The target is a helix-turn-helix domain-containing protein from Actinomycetes: MDQKAAGESVVAARPTAADPLERLTPQELQVVRLARDGGTSREIAAQLFLSPRTVEHHLYRAYRKLGIRSRRELTRLGLA

The starting design is a 93-residue minibinder: GPPPPKEPFVIYFNENAKPDDDGPYIAGYRAEDGTIEAGIRISDDELVPLEYQPTEEGLKKFEKDVKEIAKEYGVKIDKKALKKAKKAMKKLQ

Co-folded model of the target and the binder:
Amino acid sequence: MDQKAAGESVVAARPTAADPLERLTPQELQVVRLARDGGTSREIAAQLFLSPRTVEHHLYRAYRKLGIRSRRELTRLGLA
Amino acid sequence: GPPPPKEPFVIYFNENAKPDDDGPYIAGYRAEDGTIEAGIRISDDELVPLEYQPTEEGLKKFEKDVKEIAKEYGVKIDKKALKKAKKAMKKLQ
Repeated sequence: MDQKAAGESVVAARPTAADPLERLTPQELQVVRLARDGGTSREIAAQLFLSPRTVEHHLYRAYRKLGIRSRRELTRLGLA
Repeated sequence: GPPPPKEPFVIYFNENAKPDDDGPYIAGYRAEDGTIEAGIRISDDELVPLEYQPTEEGLKKFEKDVKEIAKEYGVKIDKKALKKAKKAMKKLQ
């Protein structure tokens, strides 16, 4: 009962708004939309003039807020 | 606003990986709220975000999670790489 939220890597046990997209920063949302559309980290990085590591950093933060771990889950959510 | 977070550590599963390698890696850094934000990049299609408290319990959970995720995705993590990752996590405490 108790430790699932506290002892796990599941910060998502505290959902915020009904639309988690509102928790994404503008940069996170921009990167997420490109990833959803099939962009690799290298392609997104080239398009946004960032490094691939910076893109992946934004994706980690966005995926954590969204409670997902894969591009497949991202497209299934139907995010615009 | 606050300064950008410090550059995350990056440790490839393959101890011989070069910079710009496409293989799996672990990244992590200590966030402003005091939690450790970590992640395992398996590929462009699979990014596993993780979060831990900066405690011995968090470190044990990190090690367990890395092994489980590696097994789940069928990727091998070299013993040296895991040891480095544990050290890097411990430094973030």

The site is rich in positive charge, with target Arg42, Arg53, Arg61, Arg64 and Arg71 on helices and Arg69 in a loop. Among them lie the target's acidic Glu56 and its largely nonpolar Leu59, Tyr60 and Tyr63. The binder meets this surface mainly with its strands and loops. Every structure and binding outcome here is computed, not measured. Each step makes substitutions in the baseline, the best binder so far.

What does Tyr12Glu + Arg41Asn + Glu51Ile do to the interaction? It is predicted to loosen it greatly, leaving no reliable pose. Binder Arg41 forms a salt bridge with target Glu56 that neutral asparagine cannot keep. That is a plausible cause, though the peripheral positions 12 and 51 change too.

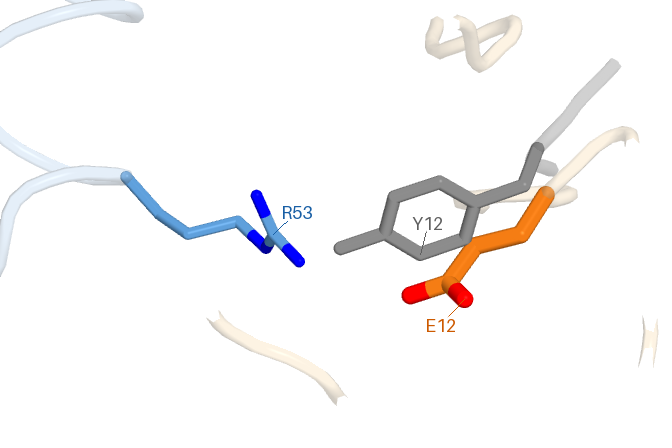
Tyr12Glu near target Arg53, laid onto the baseline pose, with the old side chain gray, the new one orange and target residues blue. These views use one predicted model apiece and draw its polar contacts as dashes; the discussion ignores those that don't recur across predictions.

Does Val10Lys + Glu46Gly + Val48Glu make the binder stickier? No, it is predicted to be far less sticky, and its placement is uncertain. Binder Val10 rests against target Arg53, where lysine might be repelled. The step also changes Val48, which lies against target Arg69, and Glu46, which grazes it.

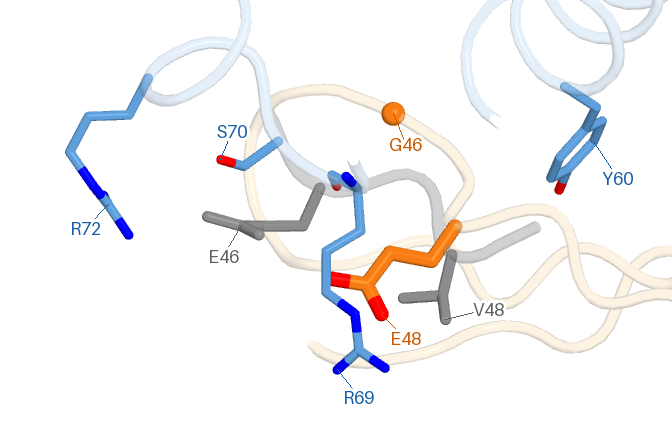
Val48Glu and Glu46Gly overlaid on the baseline pose, near target Arg69 and Ser70.

Is the Ile40Gln + Pro49His + Glu51Asp variant tighter or looser? Much looser, the prediction says, with no dependable docking. Binder Pro49 nestles against target Tyr63 and Arg64, and histidine may be too bulky there. The other two positions make only glancing contact but cannot be excused.

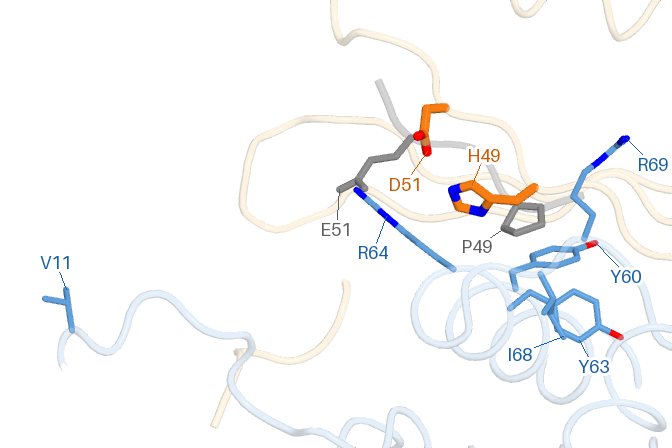
Pro49His and Glu51Asp with target Tyr60, Tyr63, Arg64 and Arg69.

Is Tyr25Phe + Glu46Asp + Leu47Met worse at binding than the baseline? Yes, it is predicted to be far worse, and no clear complex emerges. Phenylalanine lacks the hydroxyl through which binder Tyr25 hydrogen-bonds to target Glu56. Methionine also replaces a leucine seated against target Leu59, Tyr60 and Tyr63, so either change could matter.

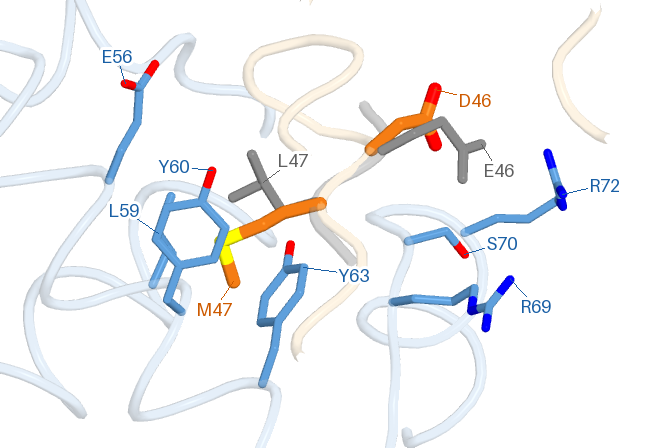
Leu47Met and Glu46Asp overlaid on the baseline pose, near target Leu59, Tyr60, Tyr63 and Arg69.

Does Leu47Val alone compromise recognition? Yes, severely in the prediction, which finds no convincing pose. Binder Leu47 covers the nonpolar patch while its backbone hydrogen-bonds to that of target Arg69. In this arrangement, the shorter valine may not reach far enough. The starting design remains the baseline.

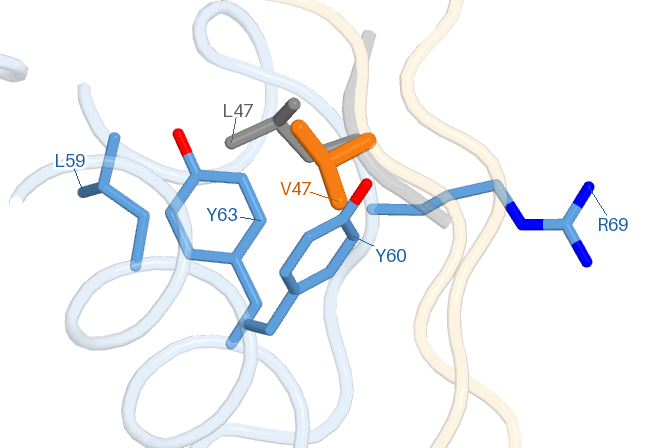
Leu47Val overlaid on the baseline pose, with target Leu59, Tyr60, Tyr63 and Arg69.

Should we expect Glu37Asp + Asp45Lys + Pro49Ala to leave binding intact or change it? We should expect a change for the better, and this becomes the baseline. Alanine has the backbone NH that proline lacks, and binder Ala49 now pairs with the backbone of target Arg69 while contacting Tyr60 and Tyr63. Binder Asp37 keeps the salt bridges to target Arg61 and Arg64. Binder Lys45 gives up the salt bridge to target Arg71 but leans on Thr40.

The pose shifts as well: binder Asp33 gains a salt bridge to target Arg64, and binder Leu47 leaves target Leu59. The new backbone pairing is an attractive explanation, but no single substitution can claim the gain.

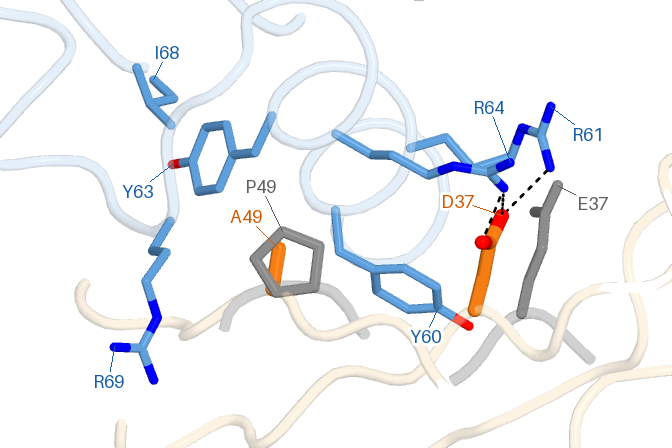
Pro49Ala and Glu37Asp with target Tyr60, Arg61, Tyr63, Arg64 and Arg69.

What does Asp22Glu + Ala27Leu do to the interaction? It is predicted to loosen it, and the pose becomes doubtful. Glutamate retains the charge that binder Asp22 offers target Arg42, although with longer reach. Binder Ala27 sits against target Tyr60, where leucine may not fit.

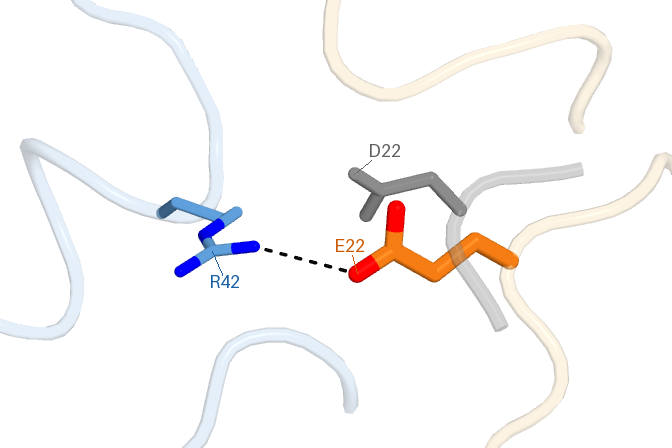
Asp22Glu beside target Arg42.

Does Asp20Glu + Ala27Leu + Gly39Ile make the binder stickier? No, the modelled binder is less sticky and lacks a settled position. The acid facing target Arg53 lengthens, and two small binder residues beside target Tyr60 grow. Ala27Leu recurs here, which suggests crowding without proving it.

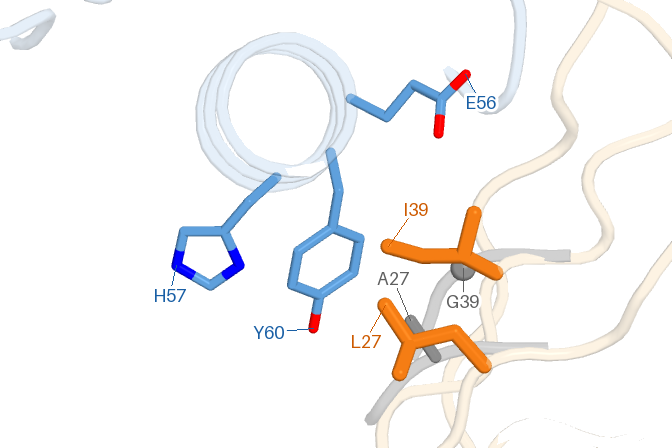
Gly39Ile and Ala27Leu with target Glu56, His57 and Tyr60.

Is Lys45Leu + Ala49Leu + Tyr73Gln tighter or looser? Far looser by prediction, with no trustworthy pose. Binder Lys45 contacts target Thr40, while Tyr73 has no lasting partner. Binder Ala49 fits among target Tyr60, Tyr63 and Arg69, and leucine, like histidine earlier, may overfill that space.

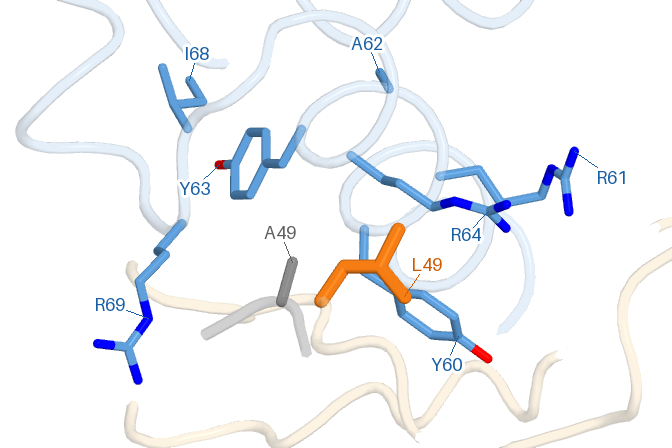
Ala49Leu overlaid on the baseline pose, among target Tyr60, Tyr63, Arg64 and Arg69.

Is Leu47Val, made on the present baseline, worse at binding? No, it is predicted to be far better, and we carry it forward. Valine keeps contact with target Glu56 and Tyr60 but drops Tyr63, and binder Asp37 loses target Tyr60 and Arg61. These losses do not explain the gain. Perhaps the shifted pose suits a compact, strand-favoring residue. The same substitution hurt the starting design, so its effect depends on context.

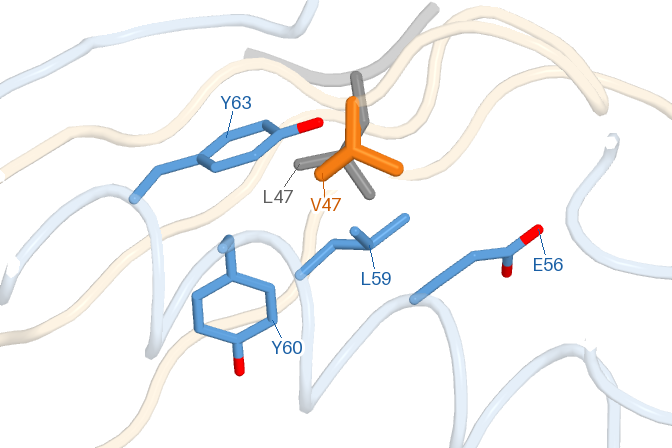
Leu47Val with target Glu56, Leu59, Tyr60 and Tyr63.

Does Ile11Val compromise recognition? No, predicted recognition is essentially unaffected. Neither residue makes steady contact with the target, and both suit a strand. The baseline keeps isoleucine.

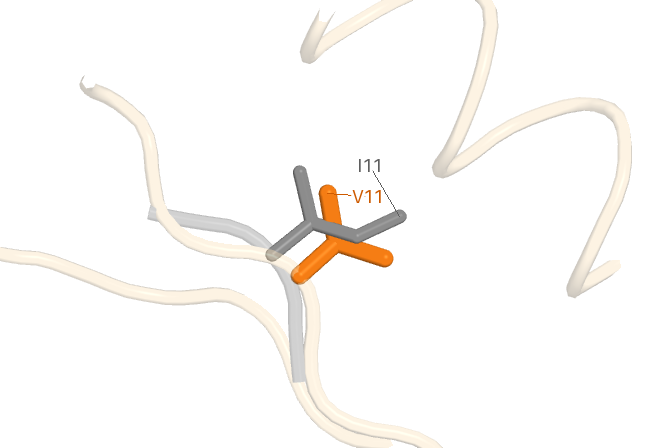
Ile11Val, with no target residue near enough to draw.

Should we expect Asp37Pro + Arg41Lys to leave binding intact or change it? Expect an improvement, which gives us a new baseline. Binder Lys41 preserves the salt bridge to target Glu56. Binder Pro37 still lies against target Arg64 but loses the salt bridge, so an acid is dispensable here. Proline might stiffen the strand, though the contacts neither explain the gain nor assign it to one substitution.

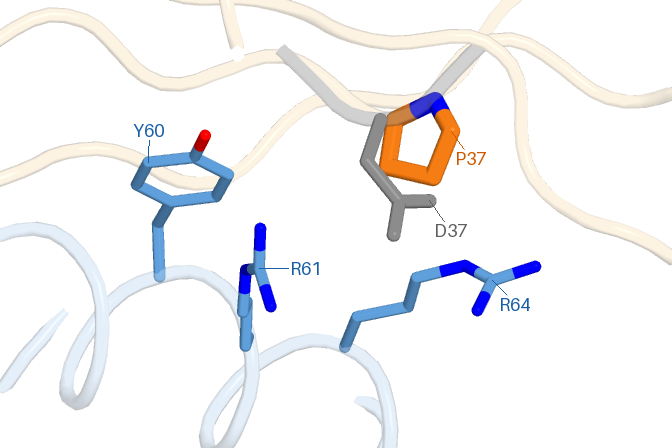
Asp37Pro with target Tyr60, Arg61 and Arg64.

What does Asp33Tyr + Glu46Ser do to the interaction? It sharply loosens the predicted interaction, leaving the docking unresolved. Binder Asp33 forms a salt bridge with target Arg64, and Glu46 brushes target Ser70 and Arg71. Removing both acids probably weakens attraction to this positive surface.

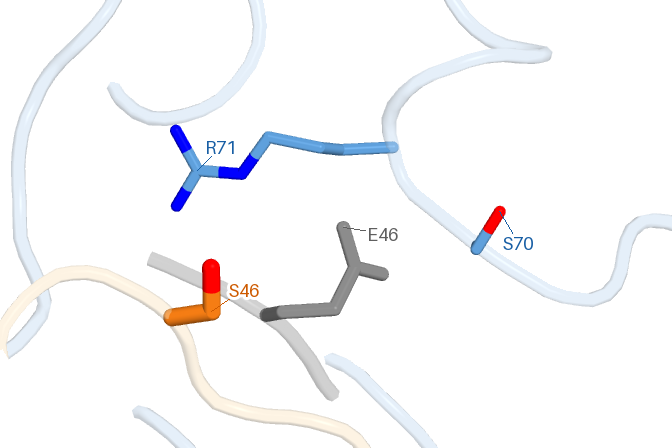
Glu46Ser overlaid on the baseline pose, near target Ser70 and Arg71.

Does Leu50Arg make the binder stickier? No, it is predicted to be much less sticky, without a credible pose. Binder Leu50 only grazes target Arg69, so lost contact explains little. Arginine may repel that residue or disturb the binder's own strand.

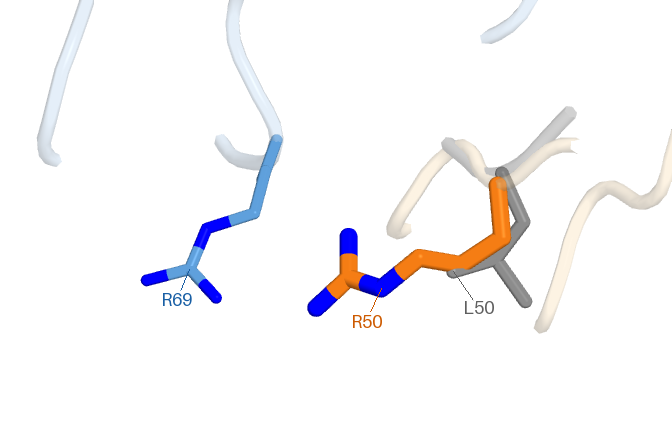
Leu50Arg beside target Arg69.

Is Leu50Ile + Glu51Thr + Glu72Lys tighter or looser? The prediction is far looser, with the placement in doubt. Threonine cannot keep the salt bridge from binder Glu51 to target Arg64. Binder Glu72 has no steady contact now, but reversing its charge could hurt from a distance, and isoleucine may alter the strand.

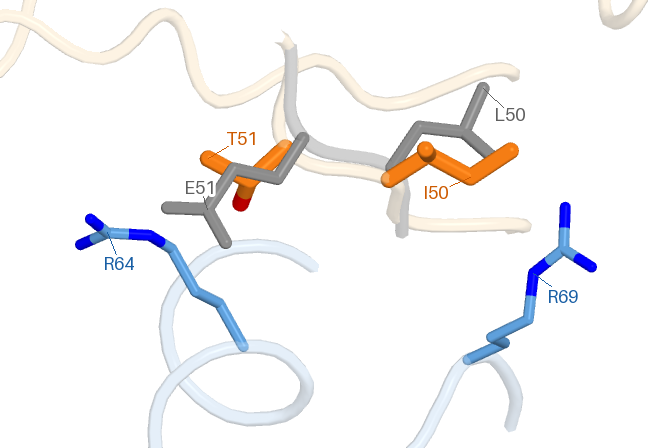
Glu51Thr and Leu50Ile overlaid on the baseline pose, near target Arg64 and Arg69.

Is Val47Leu worse at binding than the baseline? Yes, it is predicted to be worse. Leucine reaches target Leu59 again, and binder Tyr25 gains contact with target Arg53, but binder Asp44 loses a hydrogen bond to the backbone of target Ser41. In this pose, the longer side chain may unseat the neighboring loop.

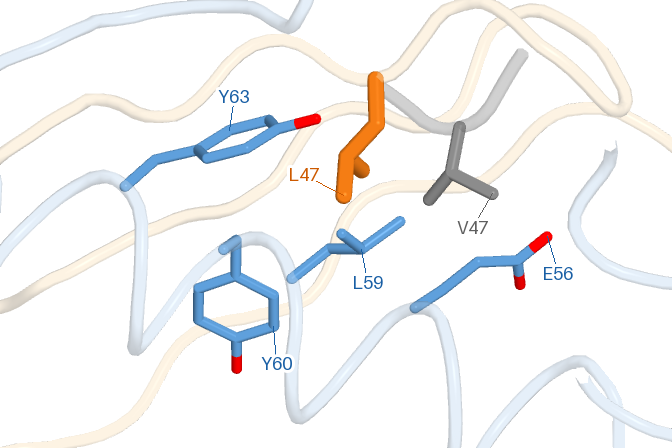
Val47Leu with target Glu56, Leu59, Tyr60 and Tyr63.

Does Gly39Trp compromise recognition? Yes, predicted recognition suffers greatly. Where glycine just skims target Tyr60, tryptophan presses against both Tyr60 and His57. Meanwhile binder Ala27 loses target Tyr60, Tyr29 loses target Arg61, and Asp33 loses its salt bridge to target Arg64. Despite some new contacts elsewhere, the large ring seems to act as a wedge.

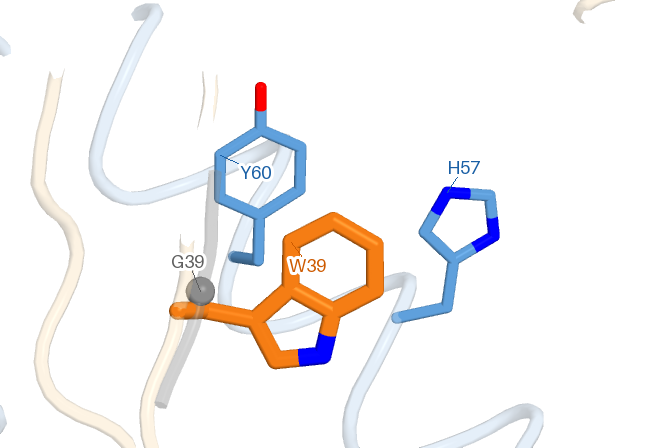
Gly39Trp with target His57 and Tyr60.

The best design carries Glu37Pro + Arg41Lys + Asp45Lys + Leu47Val + Pro49Ala, and is predicted to bind far better than the start, with a confidently modelled interface: GPPPPKEPFVIYFNENAKPDDDGPYIAGYRAEDGTIPAGIKISDKEVVALEYQPTEEGLKKFEKDVKEIAKEYGVKIDKKALKKAKKAMKKLQ

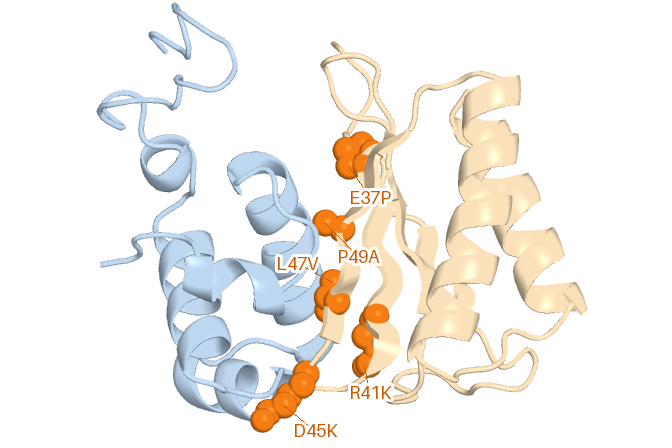
The final complex, with the target pale blue, the binder pale orange and side chains that differ from the start as orange spheres.

What, then, does this target want? The predictions favor small binder residues around target Tyr60: Ala27, Gly39, Ala49 with its backbone paired to target Arg69, and, once the pose has shifted, Val47. Binder Tyr29 adds an aromatic contact with target Tyr60 and Arg61.

Around that center, the favored design matches charges and hydrogen bonds. Binder Lys41 and the Tyr25 hydroxyl meet target Glu56. Binder Asp33 and Glu51 pair with target Arg64, with Pro37 resting alongside, and binder Asp44 and Lys45 hold the region around target Thr40. Many of these preferences come from combined substitutions and remain tentative.

The predictions argue against bulk beside target Tyr60, arginine at binder position 50, and stripping the acids that pair with target Arg64. A side chain that touches more of the target can still lower predicted binding, so each must be judged in the pose it occupies.